# Replacements in a minibinder against a Nocardioides DUF488 protein

The target was a DUF488 domain-containing protein from unclassified Nocardioides.

Target sequence: MFTLHTTSYRHFNPRMGTAIRTSIGHPRWRLPYALDIKLTELMPSRAMLNLPYGEYEDRYLRQLEEVGVEHLEQRFQAIAVAVADTRLVLLCFESLAEPGDWCHRRMFADWWEVQTGEPVRERRGAR

Starting binder: MLTPERLRQLISRAARRLDRRFDDEDSAADRRRFRAQLEKIAALVAEVASASGSGSRRRWRIWRIYLEIYRFFRDMRYEADLR

Backbone model:
């Protein structure tokens, strides 16, 4: 059993749960929290980084369908057991502060809700 | 595997969510707009379900419709969050 949320590296704090990196790169600044877990299945590929939104979304959803909900459920469960924390928070760089901002973490979140019925909400920290 | 039957199931889920989330007088215009979009998607599913064949063109058409359904859910969620 686990719950999923999304946020950015700058907004995350450990009270939200366990941090999981979904960006290709690791943050270059010093984080005030551990970031030891990554999920390569949820990372965009380098080939899609410069695609316009619609093509990026098409490509990313194809990736998610290839990975599959069942595989990801197993991965999330295994992580939650290994870290003894059921609250999993998927992170990437984009702040999503402005209208029109987008990122793969929210594409995953919408896809997960379509597939499972479970919402994956964006968290905003105290800052 | 994506099939027209799975697409119909997702459309039914979308319709139920639309009725639940846009159920008052203030949302009637948005509900009608989303309903019209969903009807167009359902027509695409009916067209591909009645078409013969099982090749890559059919799988591509099914994928395009699936993407339309995902985008319908995304847009509906966005509008509901604004309320």
């Amino acid at each position: 059993m686990f719950t999923l949320h999304t946020t950015s590296y700058r907004h995350f704090n450990p009270r939200m749960g366990t941090a999981i990196r979904t960006s290709i790169g690791h943050p270059r600044w010093r984080l005030p929290y551990a970031l030891d877990i990554k999920l390569t299945e949820l990372m965009p590929s380098r080939a899609m980084l410069n695609l316009p939104y619609g093509e990026y979304e098409d490509r990313y959803l194809r990736q998610l369908e290839e990975v599959g909900v069942e595989h990801l459920e197993q991965r999330f469960q295994a992580i939650a057991v290994a870290v003894a924390d059921t609250r999993l928070v998927l992170l990437c760089f984009e702040s999503l502060a402005e209208p029109g901002d987008w990122c793969h973490r929210r594409m995953f979140a919408d896809w997960w809700e379509v597939q499972t019925g479970e919402p994956v909400r964006e968290r905003r920290g105290a800052r | 595997m994506l099939t027209p039957e799975r697409l119909r199931q997702l459309i039914s889920r979308a319709a139920r969510r639309l009725d639940r989330r846009f159920d008052d007088e203030d949302s009637a215009a948005d509900r009608r707009r989303f309903r019209a979009q969903l009807e167009k998607i359902a027509a695409l599913v009916a067209e591909v379900a009645s078409a013969s064949g099982s090749g890559s063109r059919r799988r591509w058409r099914i994928w395009r419709i699936y993407l339309e359904i995902y985008r319908f859910f995304r847009d509906m969620r966005y509008e509901a969050d604004l309320r």

All structures and effects described here were computed, so they are plausible predictions that no experiment has checked.

## 1. S56E

The starting binder served as the first template, the best design so far. Its S56, in helix 3, made no lasting contact with the target.

With glutamate there, the mutant was expected to be a stronger binder and became the template. E56 did not engage the target either. Elsewhere, binder R13 settled against target G117, and binder R64 lost its salt bridge to target D58. Glutamate favors helices more than serine does, which may have helped, but the contacts gave no clear explanation.

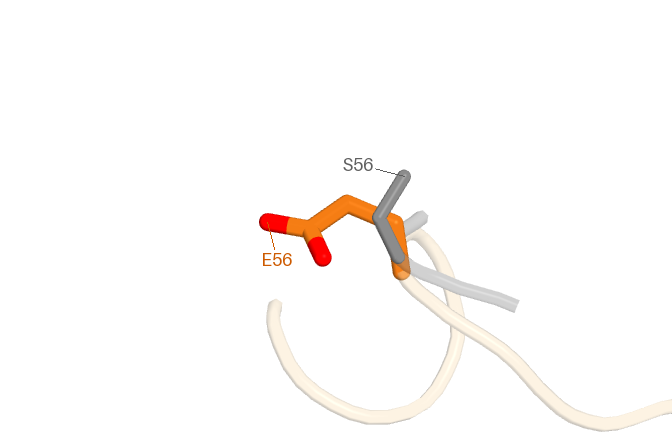
S56E, with no target residue near enough to draw; close-ups show old side chains in gray, new ones in orange and target residues in blue. The close-ups each come from a single predicted structure, whose polar contacts are dashed; some don't hold up in repeat predictions, and the text doesn't count them.

## 2. R13V, Y66W, Y70Q and F73L

In helix 1, R13 hydrogen-bonded to the target's backbone at V114 and Q115. In helix 3, Y66 hydrogen-bonded to target E65, W111 and Q115, Y70 lay against target E57, L61, D110 and W111, and F73 rested on target V114.

This mutant was far less likely to bind, by the model, and was discarded. It could not be placed on the target with confidence. Removing aromatic rings and arginine's hydrogen bonds together probably disrupted too much, though no single replacement could be blamed.

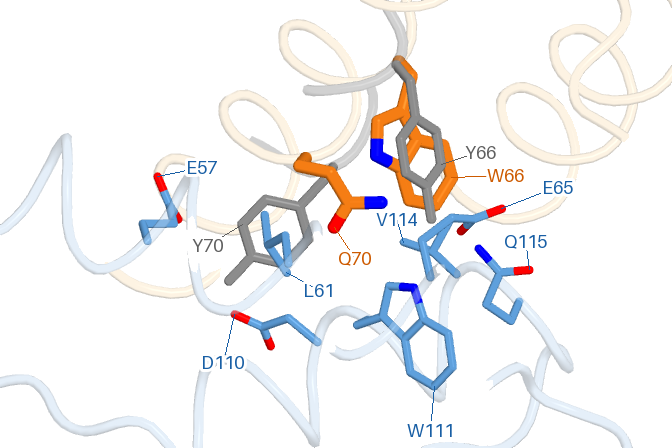
Y70Q and Y66W with target E57, L61, E65, D110, W111, V114 and Q115.

## 3. L10F, R13N, Y66F and L82R

L10, in helix 1, touched target V114, while R13 and Y66 still made the hydrogen bonds just described. L82, at the end of helix 3, had no regular partner on the target.

Together these replacements were predicted to boost binding, and all were carried into the new template. F10 covered target Q115 as well as V114. N13 kept the backbone hydrogen bond to target V114 and the contact with G117. F66, lacking a hydroxyl, gave up its hydrogen bonds and leaned on target W111, while R82 stayed clear. Better nonpolar packing may have outweighed the lost polar contacts, but the credit belonged to the group.

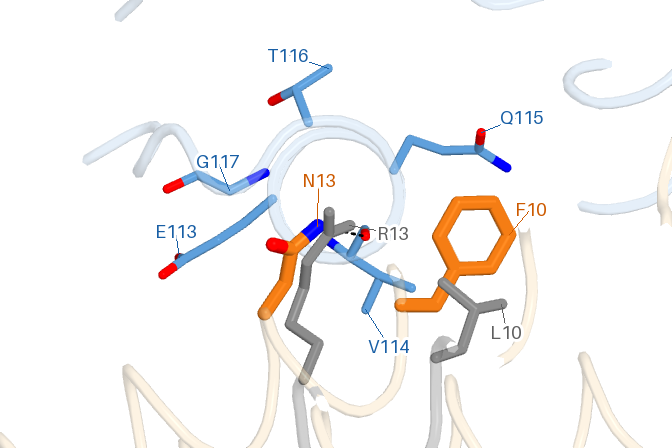
R13N and L10F with target E113, V114, Q115, T116 and G117.

## 4. Y78I

Y78, in helix 3, had no persistent contact with the target.

Isoleucine left predicted binding about the same, and the template was kept. I78 also stayed off the target, so the ring seemed to matter little here.

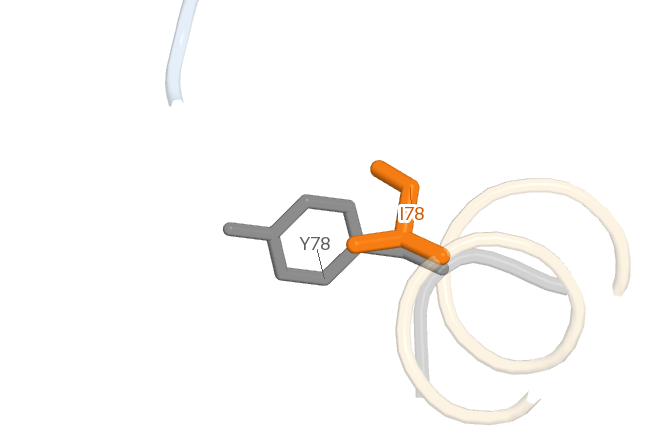
Y78I, with no target residue close enough to draw.

## 5. R6K, R16E, R17K and R74F

In helix 1, R6 hydrogen-bonded to target Q115, R16 grazed target G117, and R17 formed a salt bridge with target E113. In helix 3, R74 hydrogen-bonded to target Y53 and paired with target E57.

The model made this mutant far less likely to bind, and it was dropped. K17 preserved the salt bridge, but K6 and E16 had no stable partners, and F74 only brushed target D110. Phenylalanine can supply neither arginine's charge nor its hydrogen bonds, making R74F a plausible cause, though it was not isolated.

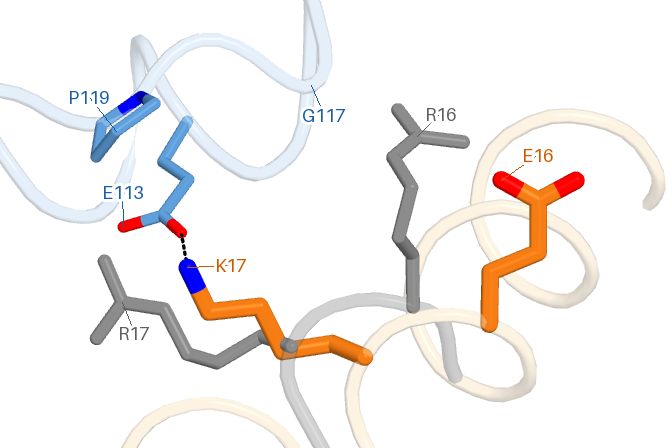
R17K and R16E with target E113, G117 and P119.

## 6. I11L, A14G, R17A and I62L

Of these binder residues, only R17 consistently engaged the target, through its salt bridge to E113. I11 and A14 sat in helix 1, and I62 in helix 3.

The mutant was expected to bind about as well as the template, which stayed in place. A17 hardly reached target E113, and the other new residues made no lasting contact. Binder R21 paired with target E113 instead, suggesting that a neighboring arginine could cover for R17.

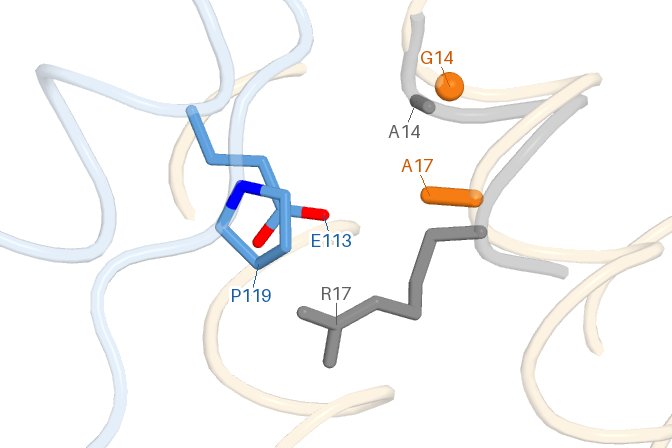
R17A and A14G with target E113 and P119.

## 7. A80S

A80, late in helix 3, did not regularly touch the target.

Serine was predicted to diminish binding and was not kept. S80 made no steady contact either, while binder F73 slipped off target D110 and binder R17 packed against target E113. Serine's lower helix preference might have mattered, but the contacts did not settle the cause.

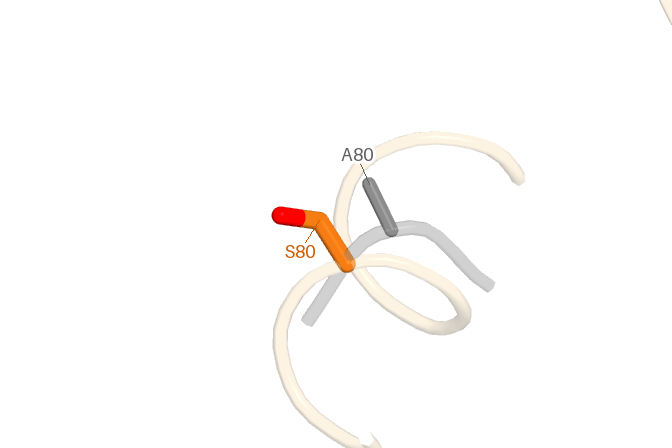
A80S, with no target residue within drawing range.

## 8. L2M, F10L, Y70M and R71L

L2, in the opening loop, touched target E65, and F10 covered target V114 and Q115. Y70 lay across target L61, D110 and W111 and hydrogen-bonded to E57. Its neighbor R71 formed a salt bridge with target D58.

A weaker binder was expected from this combination, so the template stood. M2 and L10 retained their predecessors' partners. M70 still packed into the same patch but lost target E57, and L71 no longer engaged the target. Giving up polar contacts on this acidic stretch may have been costly, although the replacements could not be judged separately.

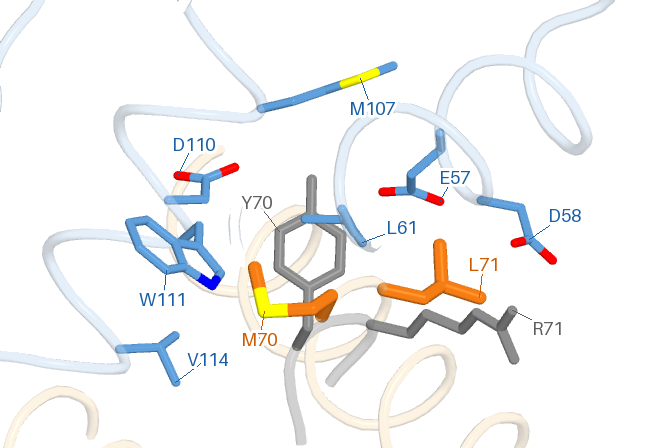
Y70M and R71L with target E57, D58, L61, M107, D110, W111 and V114.

## 9. F73Y

The ring of F73 rested against target D110, E113 and V114.

Adding a hydroxyl made the mutant less likely to bind, by the model, and it was set aside. Y73 kept target E113 and V114 but left D110, and binder N13 lost its hold on target V114 and G117. The hydroxyl found no hydrogen-bond partner on the target, and its extra bulk may have nudged helix 1 out of place.

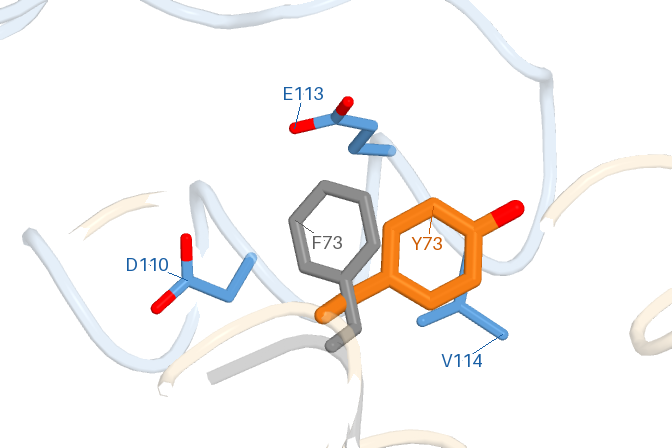
F73Y with target D110, E113 and V114.

## 10. W63F

W63, in helix 3, spread over target L61, R62 and E65.

With phenylalanine, the mutant was expected to be a weaker binder and was rejected. F63 still met target R62 and E65 but no longer L61, and binder R74 lost its hydrogen bond to target Y53. The larger indole was probably needed to reach the nonpolar leucine.

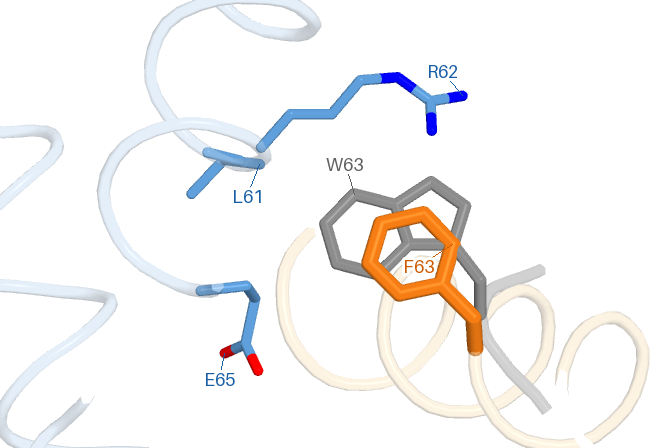
W63F with target L61, R62 and E65.

## 11. L2F, F10N, R71Y and F73A

In the template, L2 touched target E65, F10 covered target V114 and Q115, R71 paired with target D58, and F73 lay on target D110, E113 and V114.

Predicted binding was essentially unchanged, and none of these replacements was adopted. Y71 and A73 made only glancing contact. However, F2 reached target Q115 as well as E65, N10 hydrogen-bonded to the backbone of target V114, and binder R17 gained a salt bridge to target D110. Gains may have offset losses. In this combination, at least, F10, R71 and F73 were dispensable.

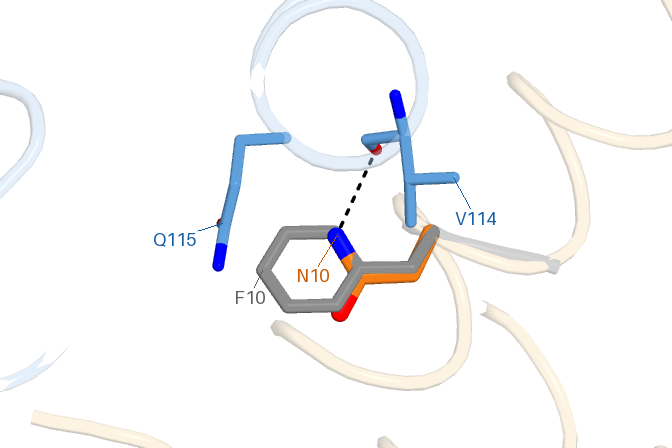
F10N with target V114 and Q115.

## 12. Y70R

Y70 combined a hydrogen bond to target E57 with packing against E57, L61, D110 and W111.

Arginine was predicted to diminish binding sharply and was not retained. R70 formed salt bridges with target E57 and D110, touched L61 and hydrogen-bonded to the backbone of M107, but it lost W111. Binder F73, R74 and R77 also lost packing. Despite the surrounding acids, this site apparently needed a ring against its nonpolar floor more than a positive charge, which also fitted the poorer mutants containing Q70 or M70.

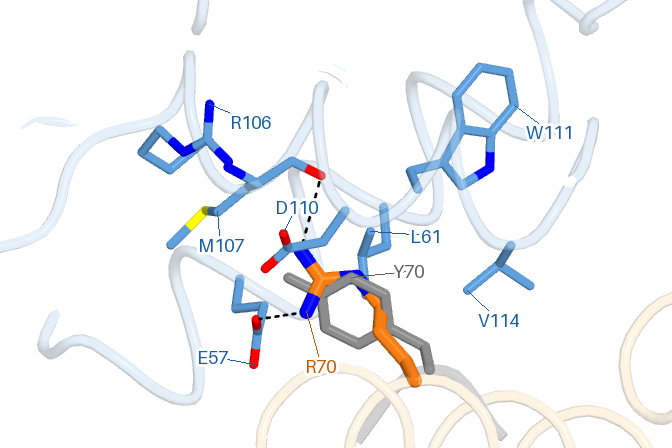
Y70R with target E57, L61, R106, M107, D110, W111 and V114.

## 13. R74Y

R74 lay along target E57, forming a salt bridge with it and a hydrogen bond with target Y53.

The tyrosine mutant was expected to be a much weaker binder, leaving the template unchanged. Y74 lost those interactions and merely skimmed target D110, as F74 had in mutant 5. This single replacement suggested that the position called for a long, positively charged hydrogen-bond donor.

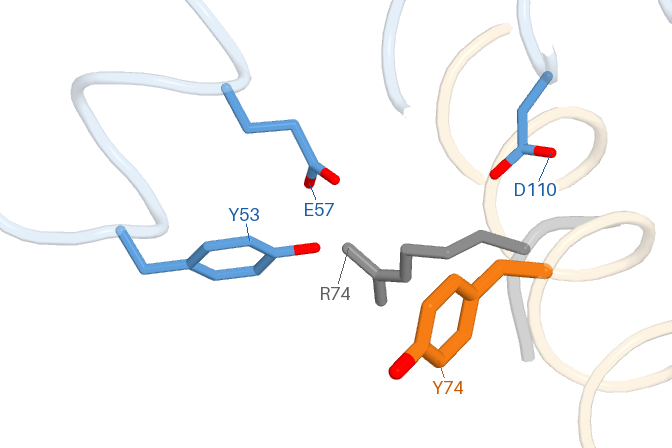
R74Y with target Y53, E57 and D110.

## 14. R77N

R77, in helix 3, packed against target D110 and formed a salt bridge with it, while sitting near the like charge of target R106.

By the model, asparagine made binding less likely, and it was not carried forward. N77 hydrogen-bonded to target D110 and E113, but these neutral bonds apparently did not repay the lost salt bridge. Binder R17 and R21 also ended up near target R121, possibly adding repulsion.

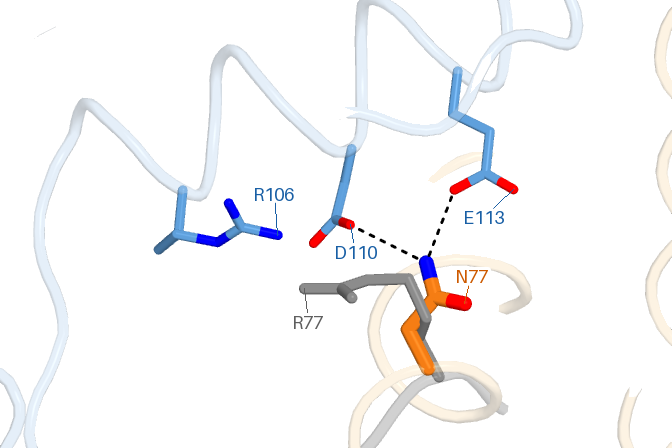
R77N with target R106, D110 and E113.

## 15. R17K

R17 reached from helix 1 to form a salt bridge with target E113.

Lysine neither boosted nor diminished predicted binding appreciably, so the template remained. K17 kept the salt bridge and also packed against target E113. This tolerance suggested that the other replacements had caused the large predicted loss in mutant 5.

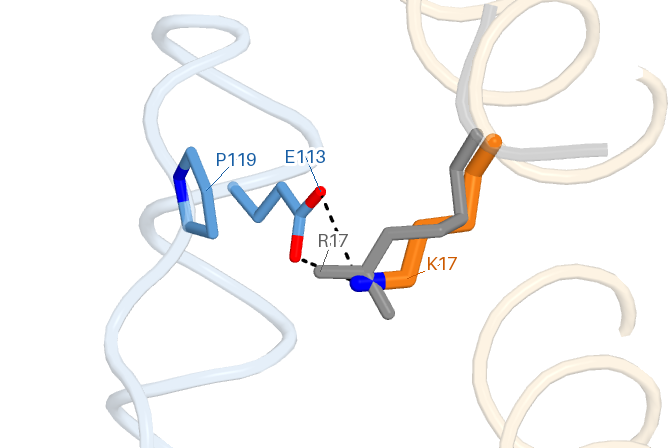
R17K with target E113 and P119.

## 16. N13Q

N13 hydrogen-bonded to the backbone of target V114 and nestled against G117, where a target helix gave way to a loop.

Lengthening it by a methylene was predicted to diminish binding greatly, and the mutant was discarded. Q13 lost the hydrogen bond and only grazed target E113, V114 and G117, while binder F73 came away from target D110 and E113. Since the longer arginine had also reached this backbone, the likely problem was where glutamine placed its amide, rather than length alone.

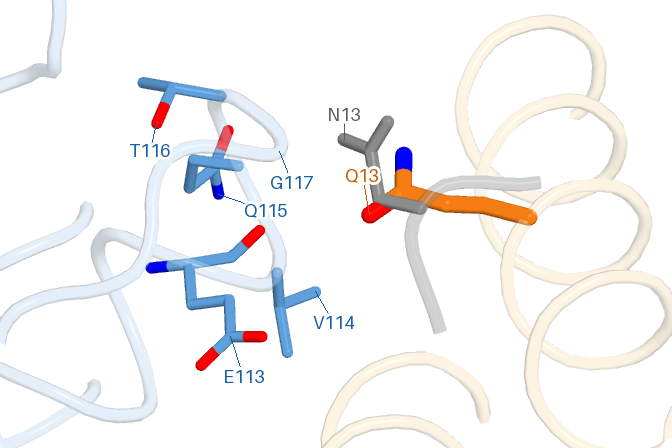
N13Q with target E113, V114, Q115, T116 and G117.

## The final design and what the target favored

The best design overall was mutant 3, carrying L10F, R13N, S56E, Y66F and L82R. It was expected to be a far stronger binder than the starting design, and its interface was modelled with confidence.

Final binder: MLTPERLRQFISNAARRLDRRFDDEDSAADRRRFRAQLEKIAALVAEVASASGSGERRRWRIWRIFLEIYRFFRDMRYEADRR

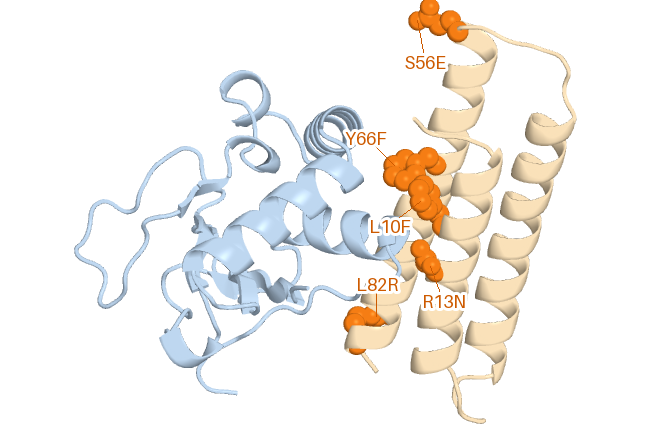
The final complex, with the target in pale blue, the binder in pale orange and side chains that differ from the start as orange spheres.

The predictions favored an aromatic center on binder helix 3: tyrosine at 70 across target L61 and W111, with a hydrogen bond to E57, and tryptophan at 63 reaching target L61. Beside it, they favored arginine at 74 for target Y53 and E57, and at 77 for target D110. On helix 1, they favored a donor at 13 placed to meet the backbone of target V114, as asparagine was.

Phenylalanines at binder positions 10, 66 and 73 packed around target W111 and V114, though none was shown to be essential. Positions 17 and 78 were tolerant. Away from the interface, the model preferred E56 and A80 to serine, for uncertain reasons.

The predictions argued against arginine at 70, aromatics at 74, a smaller ring at 63, a hydroxyl at 73, asparagine at 77 and glutamine at 13. Overall, they favored rings on the target's nonpolar patch and positive charges along its acidic rim.